Nanobody variants against Mini-ribonuclease 3

The surface covered by this nanobody lay mostly on helices of Mini-ribonuclease 3 from Bacillota, where a stretch near the start of the chain met a stretch near its end. It offered a mixture of hydrophobic, amide and acidic side chains. Every structure here was predicted, and every binding outcome was inferred from those models rather than measured.

Target sequence: MRTYSPITLAFVGDAVYELLVRQYIAQHMNAPANKLHLKAVERVCCTFQSQAFARIEPVLTQEEADVFRRGRNSSTQRVPKHAKPVEYRRATGVEALFGYLYLKGDNQRIEELFARMMEDEGKTDSDSAQEKDNAQSHE

Starting nanobody: QLQLVESGGGLVQAGGSMRLSCAASNNINYLLVGWHRQAPGKQRELVAKIYIDHITDADSVKGRFTISRDNTKNTVYLQMNSLKVEDTAVYYCAALRVLTGQLYWGQGTQVTVSS

A model of the two together, with the target as the first chain:
């Protein structure tokens, strides 16, 4: 039985996703707080989350995809003035998915999906298609 | 339940090269993976780490050691070049679940650099 509303899932997932982003940034740089904050903002904004969702959509289970859709469809209220409604709704779906996985205790799945979202977009589509791996490392 | 097994250590002359391998029992491509070392009488120190698309090296090995990953083999490598006697240590592979802080260690492999 799924007892959590999509709103509740996104509420929790917002914090989970932001924690992961902040840990990701902290692993790469030792910098003044305002620079760390700017780097975090780039990845927590709804534009980034919406675009990065494309990397995880093909690997979601049916259940995970359903949770995403419930979250996306629940966000018809209070779209921020500067946000595109479509991107905001997709970001809410991503947050609902992370909240769901966190509340069911599936921390490994959270990290797998997060790593796919953070994959370097500048590397190219051909690199992703050729290797078929879900993570890229830099030597 | 995740198991890490290091290999590739041994004796090498100063100036030489060596590659260490860390084989994991499960997929580790999403984890923060690092090589650490502990010389006799010293504290364990990070040597290099890889997380998603980012690599960090310790100053003590700058430009000489390279961490890399083979996603198809669940294996992380440490290529060590221009070895110095000071690099003599037990080298450990570690993997971290960044969300929970859970840390897994291998048993270590000895690297000995002779002059």

Residues were numbered sequentially along each chain, without an antibody numbering scheme. All changes fell in the binder's variable loops, CDR1 to CDR3. Each variant was built from and compared with the incumbent, the best design up to that point. The first incumbent was the starting nanobody, which could not be placed reliably on the target.

The first variant carried L31->T + I50->T, and the predicted effect was negative. Hydrophobic side chains in CDR1 and CDR2 became smaller and more polar. Neither design had a dependable binding position, so no contacts could explain the loss.

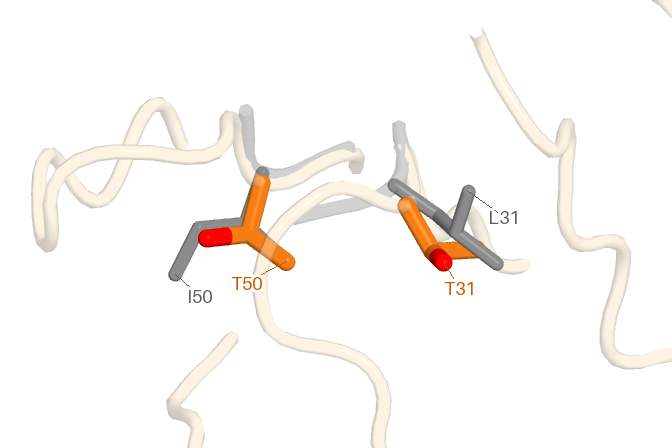
L31->T + I50->T with the old binder laid onto the new pose, old side chains in gray and new in orange; target residues, blue in close-ups, were too distant to draw. Here and below, any dashes link polar atoms that lie close in one sampled model; the description keeps to bonds found in a majority of the models.

D53->F + R97->N + L99->F was predicted to impair binding. It removed a charge from each of CDR2 and CDR3 and added aromatic rings to both. The binder's placement stayed uncertain, leaving the cause unknown.

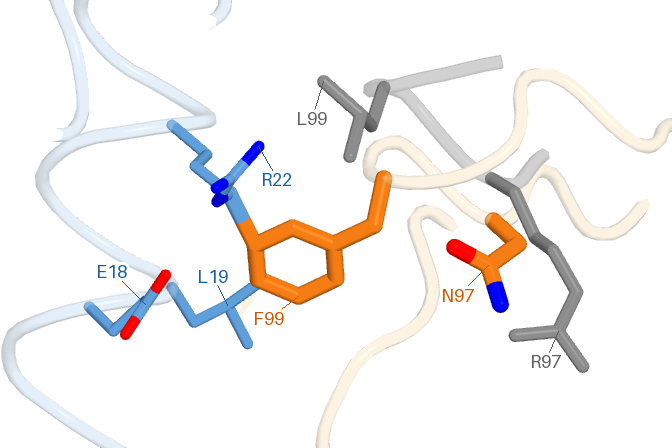
R97->N + L99->F, with the old binder laid onto the new pose, near target E18, L19 and R22.

With H54->D + T56->I, the nanobody was expected to be a weaker binder. CDR2 gained an acid and lost a hydroxyl, but neither position had a trustworthy target partner before or after.

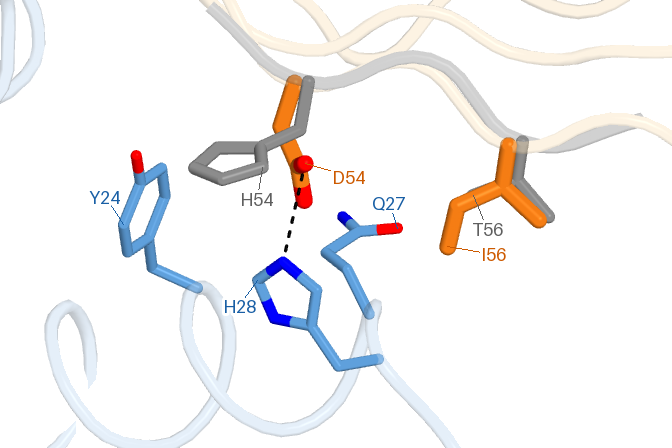
H54->D + T56->I beside target Y24, Q27 and H28.

For H54->S, the predicted effect was roughly neutral. Trading the histidine ring for a small hydroxyl side chain mattered little in a binder that still had no settled position. The incumbent was retained.

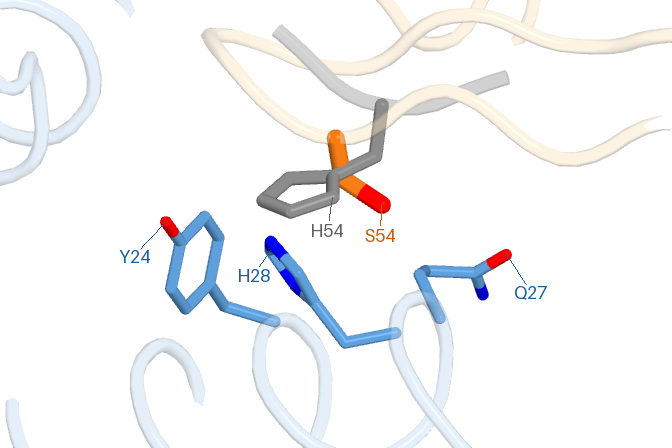
H54->S with target Y24, Q27 and H28.

D53->Y + I55->Q had a negative predicted effect. In CDR2, an acid became aromatic and a branched hydrocarbon became an amide. The modelled complexes were too uncertain to show which change mattered.

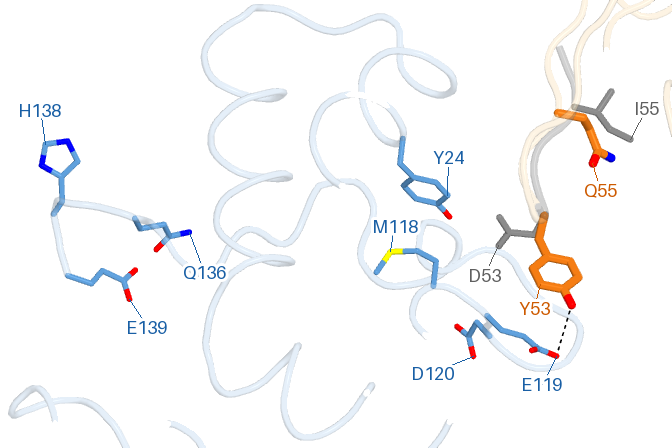
D53->Y + I55->Q with target residues including Y24, M118 and E119.

The variant I52->L + H54->Q was predicted to impair binding. The first change only moved a branch within a hydrophobic side chain, while the second replaced a ring with a flexible amide. No reliable interface was available to account for the result.

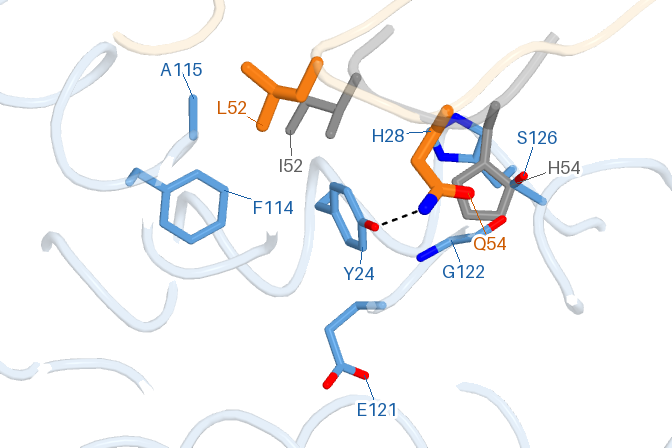
I52->L + H54->Q near target Y24, H28, F114 and A115.

H54->D + I55->T was expected to give a weaker binder. This more polar, more acidic CDR2 left the docking unresolved, with no contacts to interpret.

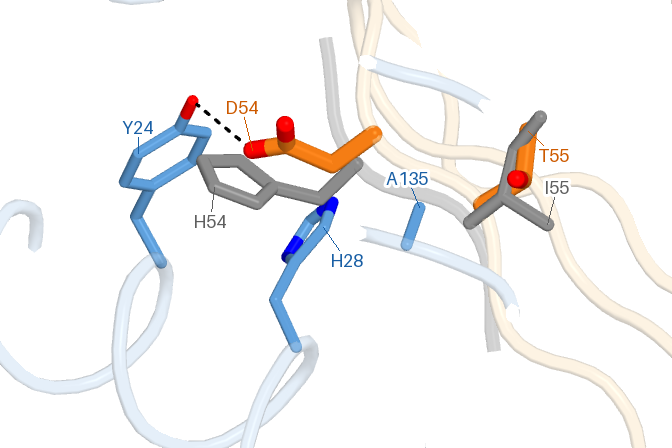
H54->D + I55->T, with the old binder laid onto the new pose, near target Y24, H28 and A135.

For H54->D + I55->T + T100->I, the predicted effect was negative. Adding a hydrophobic CDR3 residue to the previous pair did not establish a binding position. Each variant carrying D54 had fallen behind, though always alongside other changes, so the aspartate could not be blamed alone.

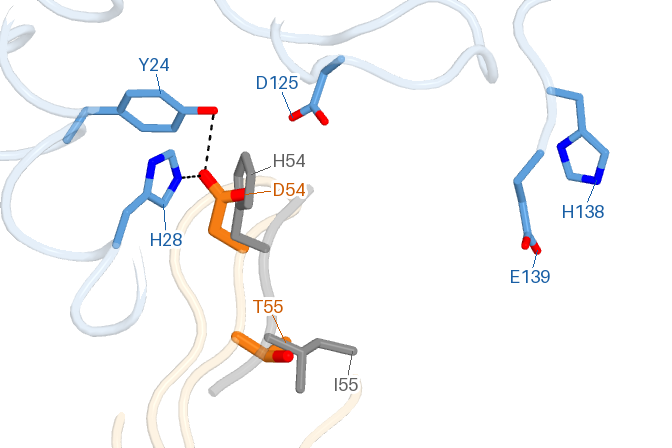
The H54->D + I55->T portion of the variant, with target residues including Y24, H28 and D125.

R97->L + L99->S was predicted to impair binding. CDR3 lost its positive charge, gained a leucine at one position and lost one at another. Its target partners remained undefined, and the starting nanobody was still the incumbent.

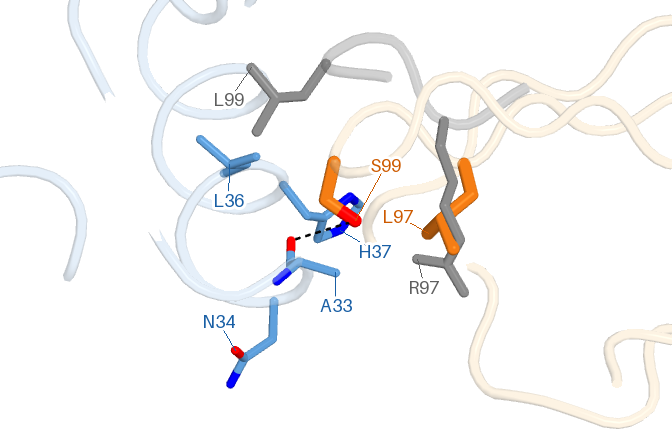
R97->L + L99->S, with the old binder laid onto the new pose, near target A33, N34, L36 and H37.

With Y30->W + V98->F, the nanobody was expected to be a much stronger binder, and it became the incumbent. A credible interface appeared where none had been defined. In CDR1, W30 lay against target E111, E112, A115 and R116. In CDR3, F98 rested on target Q23, Y24, Q27 and F114, while its backbone hydrogen-bonded to Q23.

The phenylalanine thus bridged both helical stretches, which the shorter valine may have been unable to do, and the tryptophan offered a broad face for packing. Because the changes arrived together, neither could take sole credit.

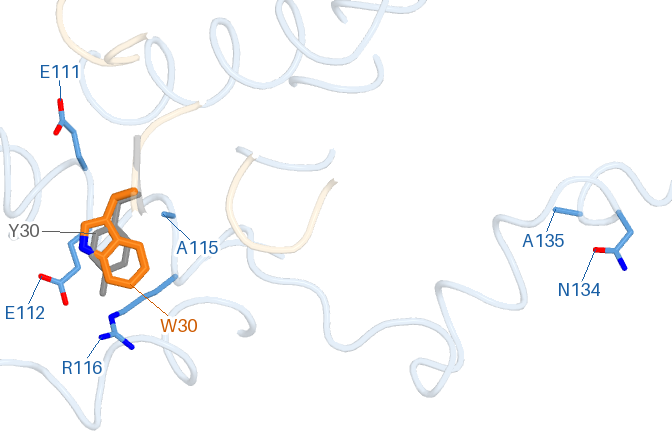
Y30->W with target residues including E111, E112, A115 and R116.

W30->Y + R97->S + G101->Q was predicted to improve binding, and all three changes were carried forward. The restored Y30 still met target E111 and E112 but exchanged A115 and R116 for Q108. Binder R97 had leaned on target E111 and formed a salt bridge with it, whereas S97 made a hydrogen bond to the same glutamate. Binder G101 had only grazed target Q23, and Q101 had no consistent partner.

The binder also moved. Its Y51 left target H28 and A115 for Q27, its I52 settled against Y24 and F114, and its L96 lost contact with Q27. The short serine may have allowed this seating while still satisfying the carboxylate, although no variant isolated it. Tryptophan at position 30 was evidently not required for a defined interface.

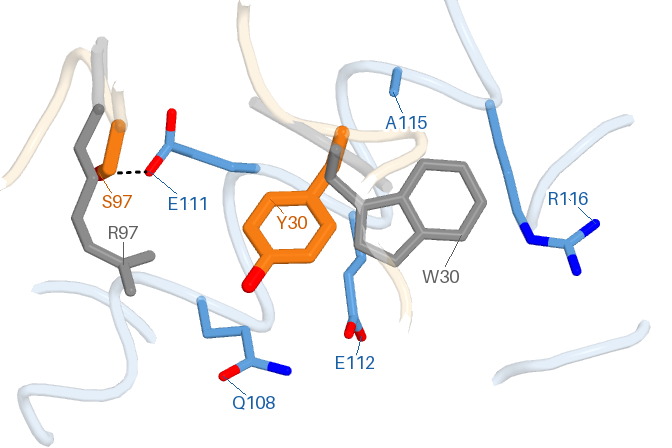
W30->Y + R97->S with target Q108, E111, E112, A115 and R116.

For F98->L, the predicted effect was positive, making this variant the incumbent. In the preceding design, binder F98 had lain against target Q23 and Q27, with its backbone hydrogen-bonded to E111. L98 kept those contacts and added a backbone hydrogen bond to Q23. The binder shifted again, and the backbone of its L99 also bonded to target E111.

As a single change, leucine earned the credit. It probably preserved hydrophobic packing while taking up less room than the ring, letting the CDR3 main chain reach polar partners on both helices.

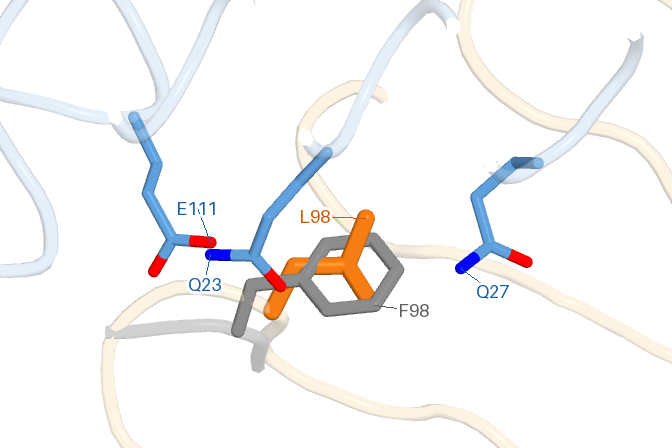
F98->L with target Q23, Q27 and E111.

N27->K + I52->R was predicted to impair binding severely. Binder N27 had only brushed target E112, and K27 formed a salt bridge with it. Binder I52 had occupied a largely hydrophobic patch of target Y24, F114, A115, M118 and E119. R52 kept A115 and formed a salt bridge with E119, but lost Y24, F114 and M118 and lay against the like-charged R116.

As the binder moved, its K49 and D53 lost their hydrogen bonds to target Q27 and Y24, respectively. Its Y51 slid from Q27 to H28 and A115, and its D53 approached the acidic E119. The new salt bridges apparently could not repay the lost packing, broken hydrogen bonds and repulsion.

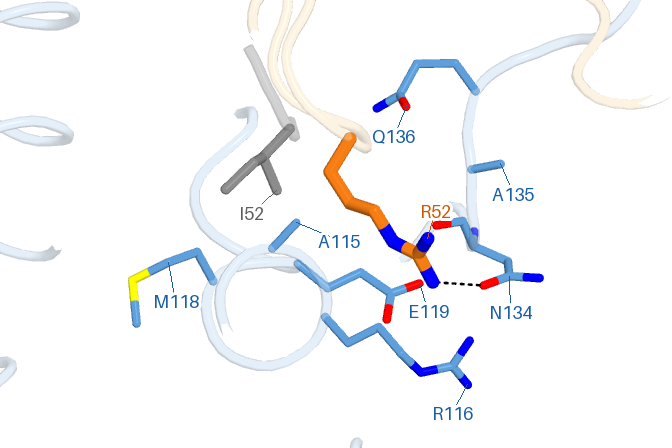
I52->R with target residues including A115, R116, M118 and E119.

N27->S + Y51->Q had a strongly negative predicted effect, and the binder could no longer be placed reliably. In the incumbent, N27 was marginal to the interface, whereas Y51 lay on target Y24 and Q27. Losing that aromatic surface seemed the likelier cause, though the changes were not tested separately.

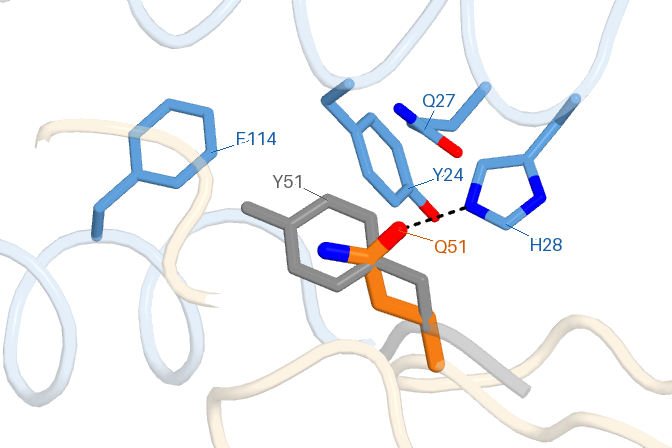
Y51->Q with target Y24, Q27, H28 and F114.

With I52->M + L98->F + L99->A, the nanobody was expected to be a far weaker binder, and its docking became uncertain. Methionine put a more flexible chain where I52 had fitted against target Y24, F114 and M118. Phenylalanine undid the favorable change at position 98. Alanine removed most of the L99 side chain, which had covered target N107, I110 and E111. Since F98 had earlier supported a defined interface, the other changes probably contributed.

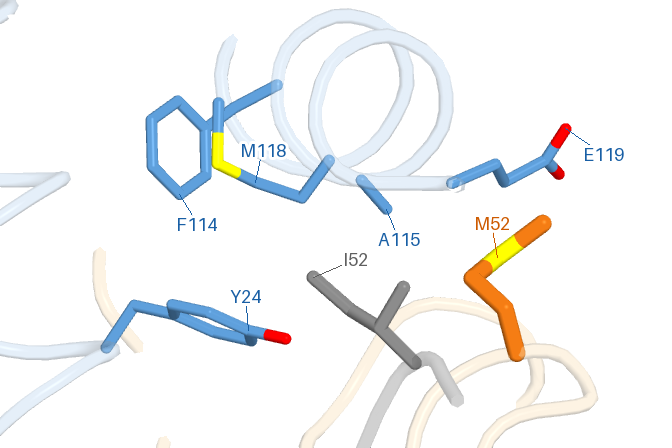
I52->M with target Y24, F114, A115, M118 and E119.

L32->F + L98->Y + L99->Y was predicted to impair binding greatly, leaving no dependable complex. Binder L32 had made only glancing contact with target Q27, but L98 and L99 had supplied both packing and backbone hydrogen bonds. Larger rings may have crowded CDR3 away from target Q23 and E111, consistent with the earlier preference for leucine over phenylalanine.

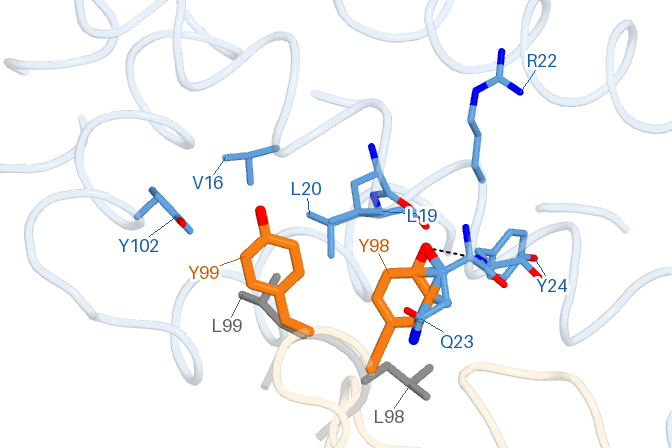
L98->Y + L99->Y with target residues including L19, L20, Q23 and Y24.

For N29->L + Y51->F + L98->H, the predicted effect was sharply negative, and the binding position was lost. Binder N29 had scarcely reached target A115. Position 51, which had faced target Y24 and Q27, kept its ring but lost its hydroxyl. Histidine put a polar ring where L98 had nestled against Q23 and Q27, making it a plausible but unproven cause.

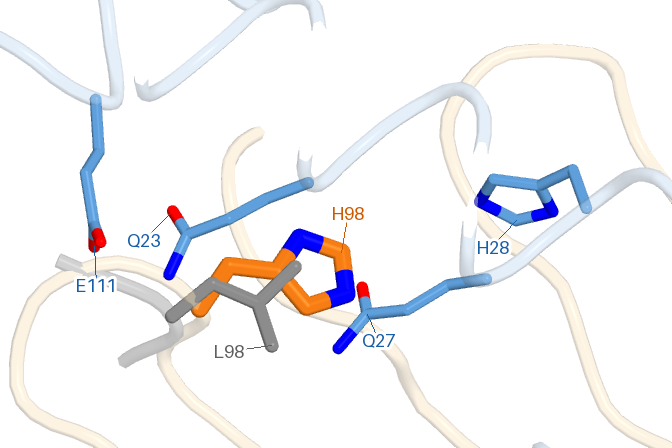
L98->H with target Q23, Q27, H28 and E111.

Y30->R was expected to give a much weaker binder, with no reliable placement. Binder Y30 had hydrogen-bonded to target Q108 and lain across Q108, E111 and E112. Although arginine complemented those glutamates in charge, this single change suggested that a flat aromatic side chain suited the site better.

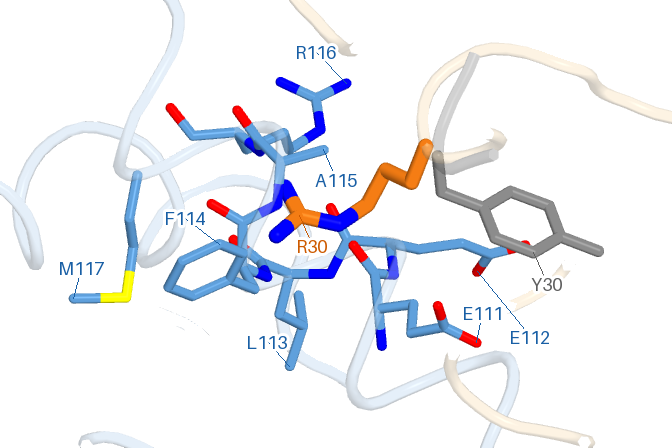
Y30->R, with the variant laid onto the earlier design's pose, near target residues including E111, E112, A115 and R116.

The best design overall was the incumbent produced by F98->L. It differed from the start by R97->S + V98->L + G101->Q, had a confidently modelled interface, and was expected to be a far stronger binder.

Final nanobody: QLQLVESGGGLVQAGGSMRLSCAASNNINYLLVGWHRQAPGKQRELVAKIYIDHITDADSVKGRFTISRDNTKNTVYLQMNSLKVEDTAVYYCAALSLLTQQLYWGQGTQVTVSS

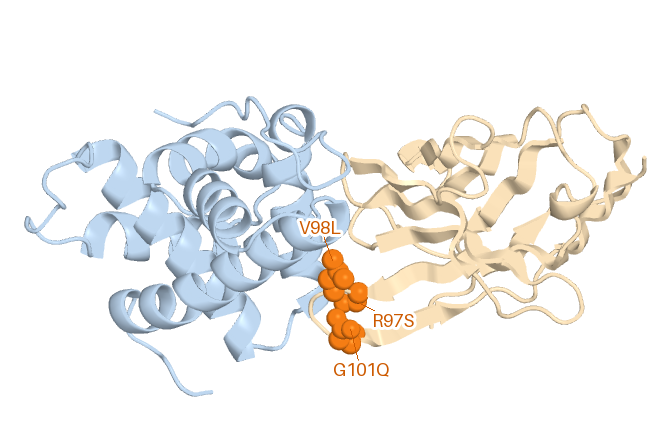
The whole final complex, with the target pale blue, the binder pale orange and side chains that differ from the start as orange spheres.

On this target, the predictions favored a CDR3 that lay close to both helices. Binder S97 hydrogen-bonded to target E111, L98 covered Q23 and Q27, L99 covered N107, I110 and E111, and T100 met N107, while the loop's backbone bonded to Q23 and E111. They also favored an aromatic residue at binder position 30, over target E111 and E112. In CDR2, the preferred design placed aromatic Y51 on target Y24 and Q27, and branched, hydrophobic I52 on Y24, F114 and M118. Polar binder residues surrounded these, with K49 hydrogen-bonding to target Q27, D53 to Y24 and the G122 backbone, and H54 to Y24.

Single changes gave the clearest predicted preferences: tyrosine over arginine at position 30, and leucine over phenylalanine at 98. Combined changes argued more tentatively against replacing Y51 or I52, placing other rings at 98, or making 99 much smaller or bulkier. Despite the site's glutamates, the predictions did not favor adding positive charge at the expense of aromatic or hydrophobic packing.